# Revising a minibinder against a bacterial protein phosphatase

The target was a serine/threonine protein phosphatase from Flavobacteriaceae, possibly one domain of a larger protein. Its binding site spanned helices and loops, with aromatic side chains beside a group of basic ones.

Target sequence: MRTLVVGDVHSGIRALEQLMDRANVSPEDHIIFLGDYVDGWSTAVETIDFLIQIKDTHNCTFIRGNHDELCREWLLTQRENPQWLAHGGTATRQSYLDANKDKWALHLDFYAGLENYHLANDNRLYLHAGYTNLKGIDFEYFEQSFYWDRTLWELATALSPDLEPTDPRFPKRLTHYKEVFIGHTPISKIKAVPPQNAANVWNVDTGAAFMGKLTMMDANTKEFWQSDPVHTFYPGERGRN

Starting binder, 79 residues: REEVLKALDKIFWEINFIIDILYENGIDPESIEQMRSFKQKVEDYLDENPDASDDEIREYVKQLYEEYKDNKYIREIFN

Backbone model:
């Protein structure tokens, strides 16, 4: 059984369909989506519809991203959020306004069921963004950090490659899990790049909302597949650019 | 204890949201660092004082706010 990790999708259903075909995804695979399913390209509702569909036919884990929670809040309250709209939410809002209202209730159930993190039996951690507590995820007092934090990736990338994990100066935050898989902070917004590793952290956000590709990675072998650059499926659209 | 943690959760949500706006726009990095420091100090207090009462936690956060109130974003959140 493969464990396949998918980075930020940002409404890029056309790229996601291509990617699932390229990786030859089957019902025997465990697919872990790292969140941010919406905000960017024009196909937000179609993206969630697809995820709901494959939940019934595949072994899926759906992690919560910050954009998913912002969208859920808008669906529940109809409260104007200028910053959400400026950062990809405009296309998502329009997608829902164009859709049948029956979709809203169905999708709210999907958003409510998202997981803040997944800790596998092999001590691999999967979450959208990170955690801030020195003692790990069990001690995180404020769970929104799991989908908003950027400091775990910042720490991992700032670490000297010469600093051994056994050194007393090694950051305790990076000592709890075999590996940590994240999205949220794109490696690049301006070009296609592969997923990246720093310390025990793997960043799978290869810029799907921007000028990059959507990535799927085997958590064990580190083999990865990518879509074509996502923007090429959406001519004339900005995404989050 | 449940009540004060719910109130802190709302404050942290607002802090995280503002940090992300500033980060995405590449502005005000000093304020980002101050807000991250505020959050870290609250978390450190909770870690060091697992039996603290609601009133003790509120008093600590109130004292911490006084240290950070020159930060306009923190001031707006506590407004």
């Amino acid at each position: 059984m493969r464990t396949l990790v998918v980075g930020d999708v940002h409404s890029g259903i056309r790229a996601l369909e291509q990617l699932m075909d390229r990786a030859n995804v089957s019902p025997e695979d465990h697919i872990i989506f790292l969140g941010d399913y919406v905000d960017g390209w024009s196909t937000a509702v179609e993206t969630i519809d697809f995820l709901i569909q494959i939940k019934d036919t595949h072994n899926c884990t759906f992690i919560r991203g910050n954009h998913d929670e912002l969208c859920r809040e808008w669906l529940l309250t109809q409260r104007e959020n200028p910053q959400w709209l400026a950062h990809g939410g405009t296309a998502t809002r329009q997608s829902y306004l164009d859709a049948n209202k029956d979709k809203w209730a169905l999708h709210l159930d999907f958003y409510a069921g998202l997981e803040n993190y997944h800790l596998a039996n092999d001590n691999r951690l999967y979450l959208h963004a990170g955690y801030t507590n020195l003692k790990g995820i069990d001690f995180e007092y404020f769970e929104q950090s799991f989908y908003w934090d950027r400091t775990l990736w910042e720490l991992a990338t700032a670490l000297s490659p010469d600093l051994e994990p056994t050194d007393p100066r090694f950051p305790k935050r990076l000592t709890h899990y075999k590996e940590v898989f994240i999205g949220h902070t794109p490696i690049s917004k301006i070009k296609a790049v592969p997923p990246q590793n720093a310390a025990n952290v793997w960043n799978v956000d290869t810029g799907a909302a921007f000028m990059g590709k959507l990535t799927m990675m085997d958590a064990n072998t580190k083999e990865f597949w990518q879509s074509d650059p996502v923007h090429t499926f959406y001519p004339g659209e900005r995404g989050r650019n | 204890r449940e009540e004060v943690l719910k109130a802190l959760d709302k404050i942290f949500w607002e802090i995280n949201f503002i940090i992300d706006i500033l980060y995405e726009n590449g502005i005000d990095p000093e304020s980002i660092e101050q807000m991250r420091s505020f959050k870290q100090k609250v978390e450190d207090y909770l870690d060091e004082n697992p039996d603290a009462s609601d009133d003790e936690i509120r008093e600590y956060v109130k004292q911490l706010y006084e240290e950070y109130k020159d930060n306009k974003y923190i001031r707006e959140i506590f407004n």

The binder's first helix ran from target F142, past W148, to the basic R150, K189 and R240. Its second helix lay against target Y141, F142 and T151. All structures and binding effects described here were predicted by computation, and none was measured. Each step made replacements in the parent sequence, meaning the best design up to that point.

Step 1. N16D, E24A and D47E were made together. Binder N16 had rested on target W148, E24 had touched H87 and formed salt bridges with R150, K189 and R240, and D47 had hydrogen-bonded to N133 and Y141. The replacements yielded a far looser predicted binder and were dropped. No reliable pose emerged, so the loss of polar pairing at position 24 was only one possible cause.

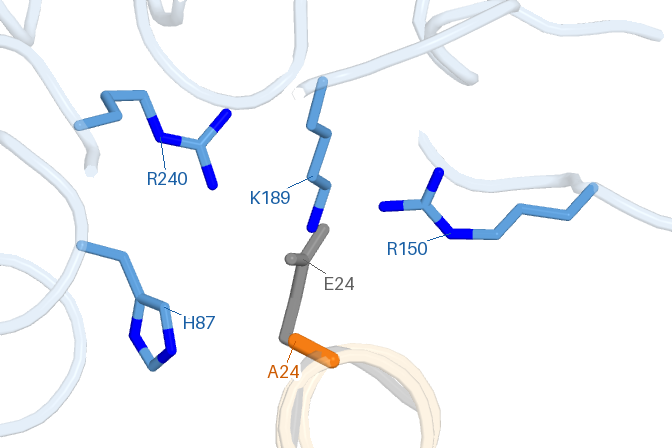
E24A overlaid on the parent's pose, with the old side chain gray, the new one orange, and target H87, R150, K189 and R240 blue. Dashes in these pictures mark polar contacts in a single prediction; the text counts only contacts that most of the models share.

Step 2. D9N, F12H and E24I altered the first helix, where D9 and F12 had touched target F142, D9 had also bonded to Q144, and E24 had met the basic group. Predicted affinity decreased sharply, and the parent sequence stayed. Binder N9 and H12 kept their contacts, but I24 retained only target H87. Leaving the basic residues without a polar partner probably contributed, though no replacement was isolated.

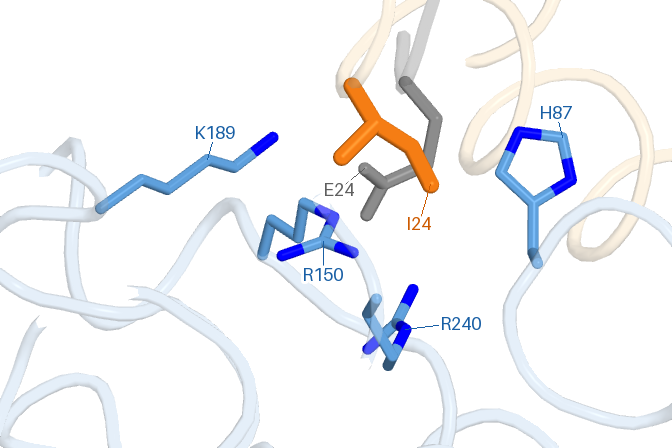
E24I with target H87, R150, K189 and R240.

Step 3. L46V shortened a second-helix residue that had lain against target Y141 and F142. It disfavored modelled binding and was discarded. Valine still touched Y141 but lost both F142 and the backbone hydrogen bond to Y141, suggesting that this position needed a longer reach.

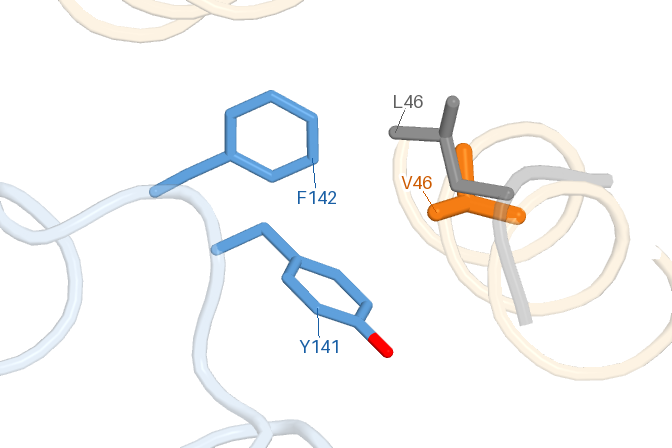
L46V with target Y141 and F142.

Step 4. F17W enlarged a first-helix ring seated among target L70, Q83 and W148. The mutant was classed as affinity-reducing in the prediction and set aside. Tryptophan added target N81, but binder W13 lost target E69, Y147 and W148. The larger ring may have crowded its neighbor one helical turn away.

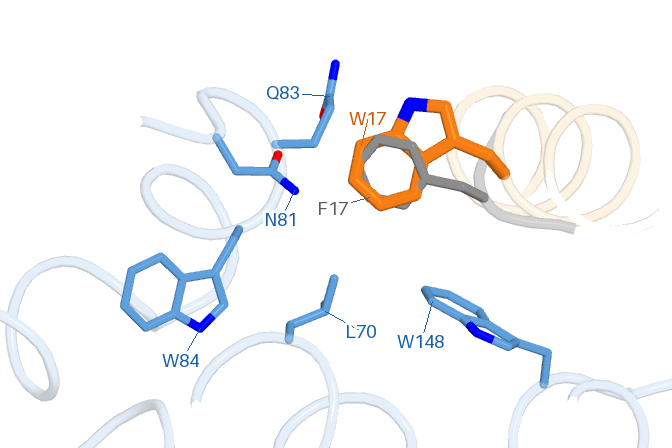
F17W with target L70, N81, Q83, W84 and W148.

Step 5. L8N and R36K changed both helices. Binder L8 had touched target F142, while R36 had touched T151 and paired with E154. The two yielded a looser predicted binder and were not kept. Both new residues preserved those contacts, although binder W13 shifted its packing. Polar asparagine may have covered F142 less well than leucine, but the contacts gave no clear explanation.

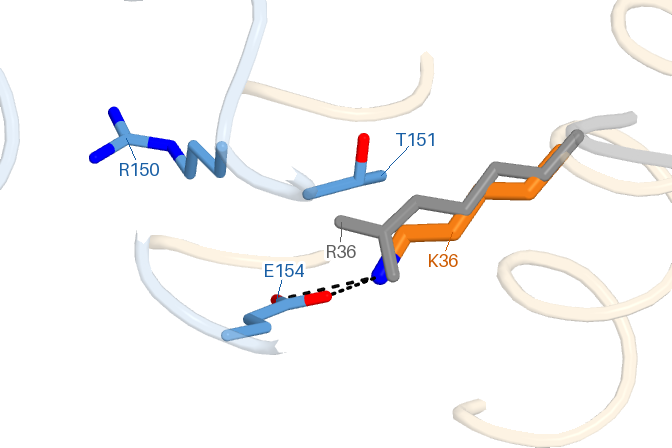
R36K with target R150, T151 and E154.

Step 6. W13I, D20I and E24I placed isoleucines along the first helix. Binder W13 had nestled among target E69, Q144, Y147 and W148, D20 had met W148 and R150, and E24 had faced the basic group. Computed affinity fell steeply, so the parent sequence stood. The variant could not be placed with confidence. Removing a broad ring and two acids plausibly cost both packing and charge pairing.

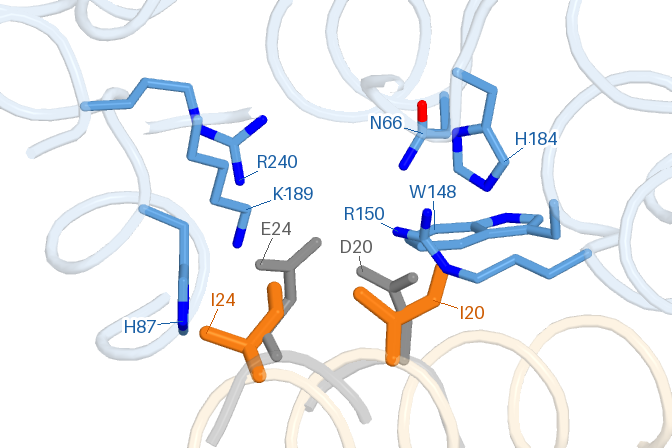
D20I and E24I overlaid on the parent's pose, with target H87, W148, R150, K189 and R240.

Step 7. E43L replaced a second-helix glutamate that had hydrogen-bonded to target T132, touched F142 and sat close to E140. It favored predicted binding and entered the parent sequence. Leucine lay against target Y141 and F142. Relief of the repulsion between two acids, together with nonpolar cover for the rings, probably outweighed the lost hydrogen bond.

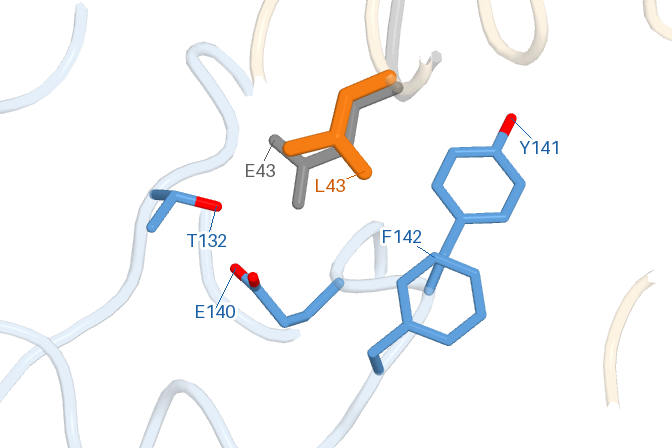
E43L with target T132, E140, Y141 and F142.

Step 8. Q40F put a ring at a second-helix position that had made no lasting target contact. The prediction classed it as about affinity-neutral, and the parent sequence kept glutamine. Phenylalanine reached target T132 and T151, but covering these small polar residues apparently added little by itself.

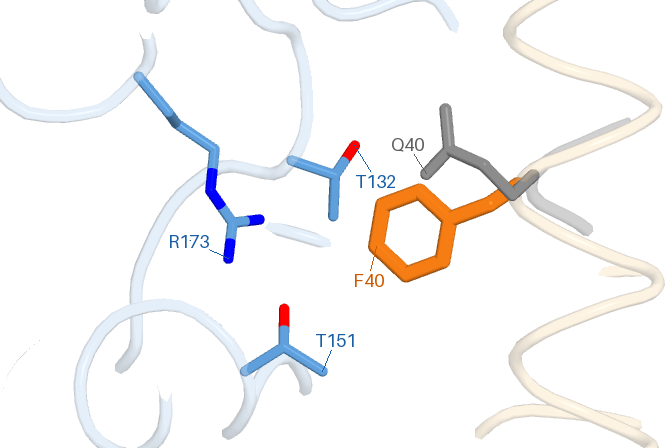
Q40F with target T132, T151 and R173.

Step 9. F17M substituted a flexible chain for the ring that had touched target L70, Q83 and W148. It yielded a binder predicted to be roughly equivalent to the parent sequence, which stayed. Methionine kept only W148, while binder W13 and N16 gained hydrogen bonds to target Q144. The gains and losses may have cancelled.

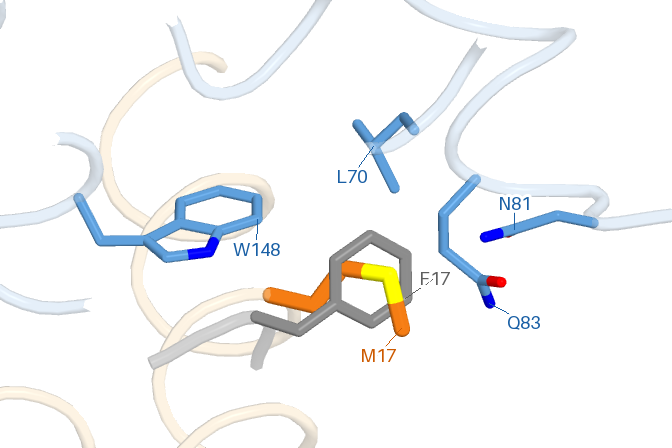
F17M with target L70, N81, Q83 and W148.

Step 10. L8I, I21P and E24Y changed first-helix residues that had met target F142, Q83 and the basic group, respectively. Expected affinity decreased greatly, and all three were dropped. There was no trustworthy pose to inspect. Proline lacks the backbone hydrogen that a helix uses for bonding and may have distorted this one, though the other replacements could also have mattered.

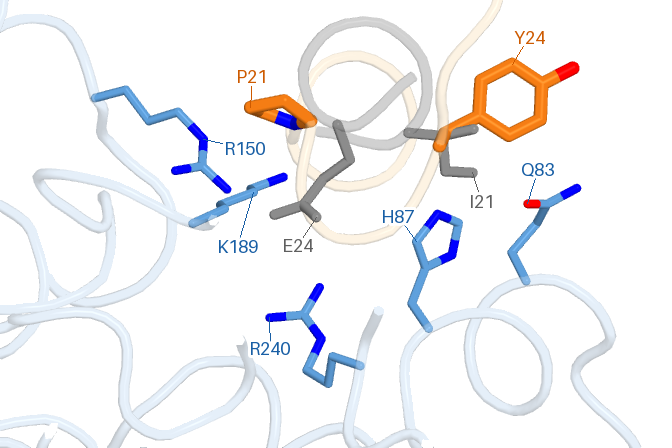
E24Y and I21P overlaid on the parent's pose, with target Q83, H87, R150, K189 and R240.

Step 11. F17M, R36Q and Q40F were combined. Binder F17 had touched target L70, Q83 and W148, R36 had met T151 and E154, and Q40 had lacked a steady partner. The combination favored modelled binding and became the parent sequence. M17 kept the ring's partners, Q36 held target T151 without the E154 salt bridge, and F40 covered T132 and T151. Binder L5 also reached target F142, and W13 and N16 bonded to Q144. Since F17M and Q40F had each been neutral alone, the gain presumably came from R36Q or from the replacements acting together.

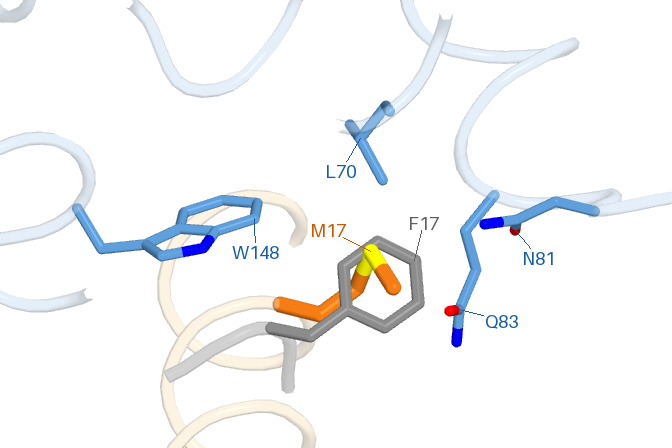
F17M with target L70, N81, Q83 and W148.

Step 12. Y23L removed a first-helix ring that had rested against target R150 and T185. The mutant was classed as strongly affinity-reducing by computation and rejected. Leucine only grazed R150, and binder E24 lost its salt bridge to that arginine and its backbone hydrogen bond to target K189. A flat ring against arginine probably helped seat this end of the helix.

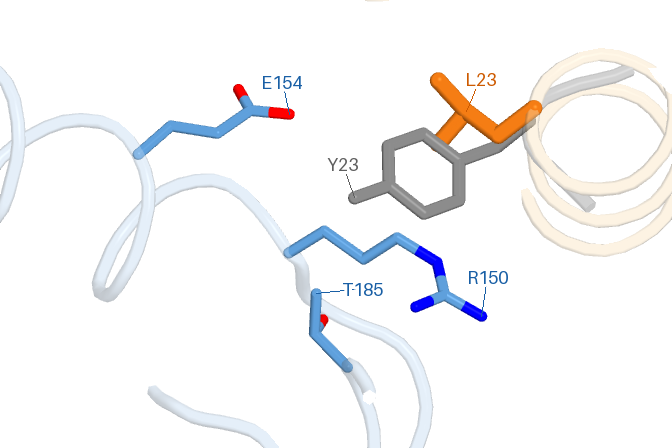
Y23L with target R150, E154 and T185.

Step 13. R1T, D9E and L43I were made together. Binder R1, at the chain's start, had brushed target Y141, D9 had met F142 and Q144, and L43 had covered Y141 and F142. The set yielded a looser predicted binder and was dropped. T1 had no stable contact, E9 kept F142 but bonded to Q144 only through backbone, and I43 lost F142. Altered length at position 9 or branching at 43 could have spoiled the fit.

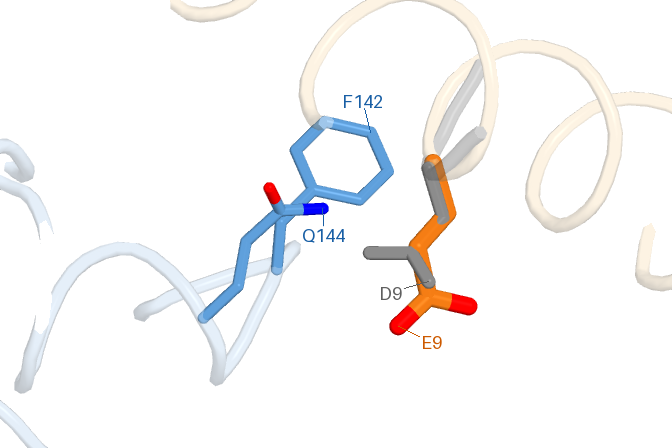
D9E with target F142 and Q144.

Step 14. Y23F and E24T changed adjacent residues. Binder Y23 had lain on target R150 and T185, while E24 had paired with R150 and R240 and made a backbone hydrogen bond to K189. Predicted affinity increased, and both were carried forward. F23 kept the ring contacts, suggesting that the hydroxyl was dispensable. T24 kept the K189 bond, touched target H87 and F210, and hydrogen-bonded to R240. Threonine's mix of packing and polarity may have made up for the salt bridges, although neither replacement was tested alone.

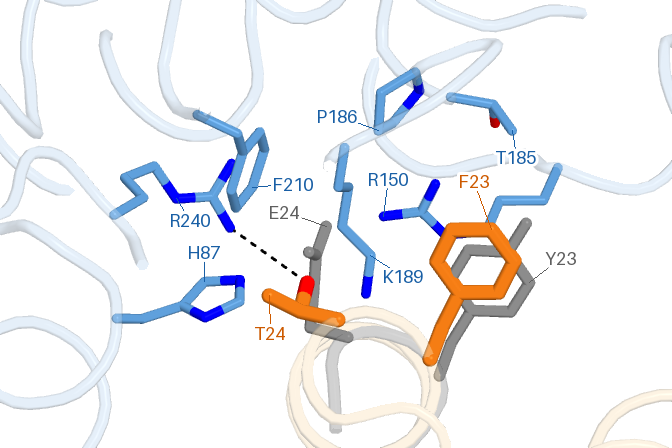
E24T and Y23F with target H87, R150, T185, K189, F210 and R240.

Step 15. N16S and M17G trimmed the middle of the first helix. Binder N16 had bonded to target Q144 and touched W148, and M17 had met L70, Q83 and W148. The pair disfavored computed binding and was discarded. Serine kept W148 but lost the hydrogen bond, and glycine scarcely reached Q83 or W148. Lost contact and glycine's poor support for helices were both plausible causes.

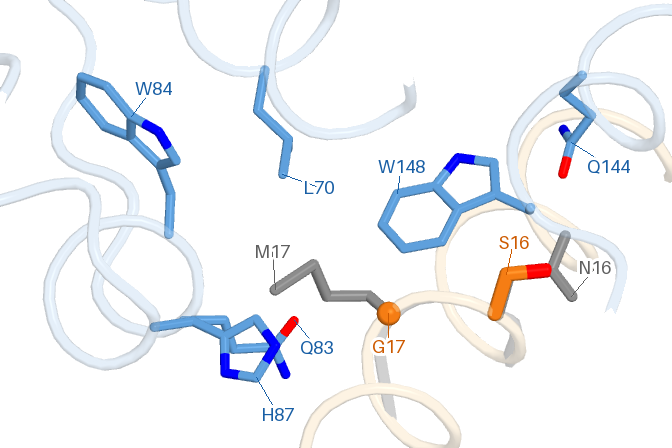
M17G and N16S with target L70, Q83, Q144 and W148.

Step 16. F12L, W13F and F40Y changed three aromatic residues. Binder F12 had touched target F142, W13 had spanned E69, L70, Q144, Y147 and W148, and F40 had covered T132 and T151. The mutant was predicted to be affinity-reducing and was not kept. L12 retained F142, F13 stopped packing against E69, Q144 and Y147, and Y40 traded T132 for hydrogen bonds to target T151 and R173. The smaller ring at position 13 was a likely but unproven contributor.

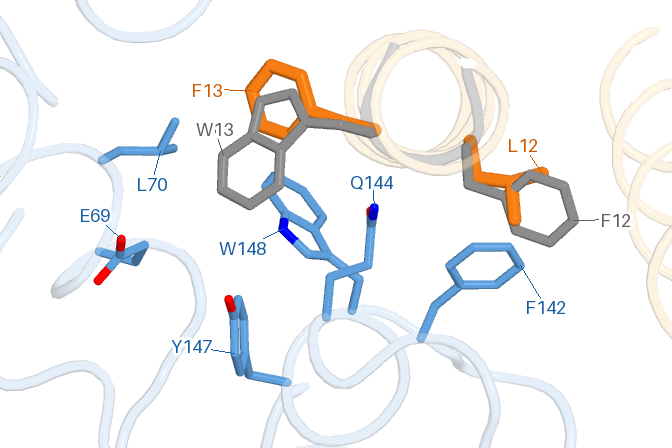
W13F and F12L with target E69, L70, F142, Q144, Y147 and W148.

Step 17. L46M replaced the leucine that had touched target Y141 and F142 and made a backbone hydrogen bond to Y141. It yielded a binder modelled as about equivalent to the parent sequence, so leucine stayed. Methionine preserved all these contacts, apparently supplying the reach that valine had lacked.

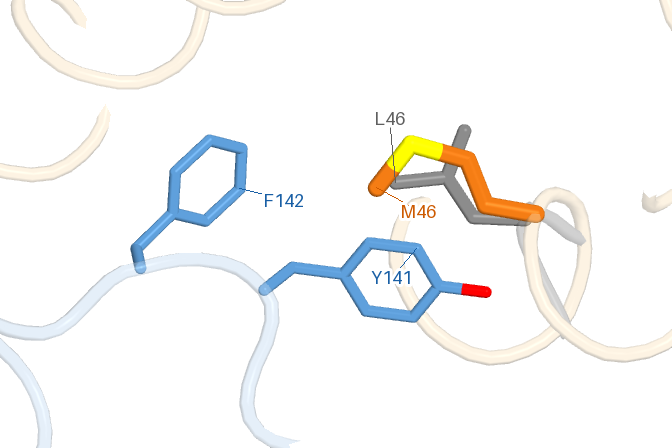
L46M with target Y141 and F142.

The best design came from step 14 and carried F17M, Y23F, E24T, R36Q, Q40F and E43L. It was predicted to bind far better than the starting binder, with a confidently modelled interface.

Final sequence: REEVLKALDKIFWEINMIIDILFTNGIDPESIEQMQSFKFKVLDYLDENPDASDDEIREYVKQLYEEYKDNKYIREIFN

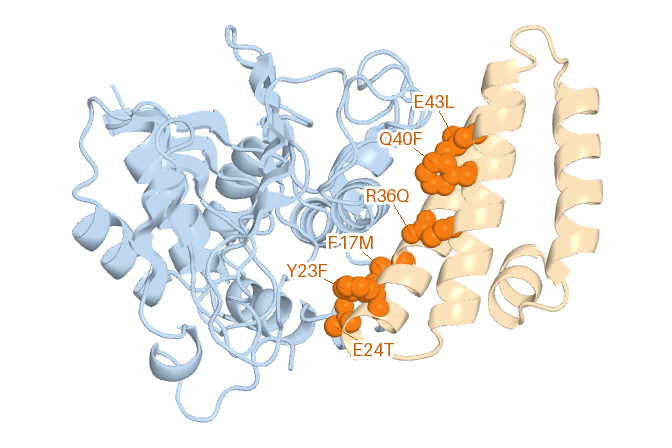
The final complex, with the target pale blue, the binder pale orange, and side chains that differ from the start as orange spheres.

Along the binder's first helix, the predictions favored designs with a broad tryptophan at 13 and methionine or phenylalanine at 17 against target L70 and W148, supported by hydrogen bonds from binder D9 and N16 to target Q144. At the basic group, they favored an aromatic ring at binder 23 and a polar residue at 24, where threonine served without a charge. Binder D20 kept its salt bridge to target R150, though its value was never tested separately.

Around target Y141 and F142, the predictions favored nonpolar side chains with enough reach: leucine at binder 43 and leucine or methionine at 46, alongside L8, F12 and the hydrogen-bonding D47. Binder Q36 and F40 were favored in combination with M17. The choices to avoid were an acid at 43 near target E140, valine at 46, tryptophan at 17 and leucine at 23. On the weaker evidence of combined replacements, the predictions also disfavored a smaller residue at 13, a purely nonpolar one at 24, and proline or glycine within the first helix.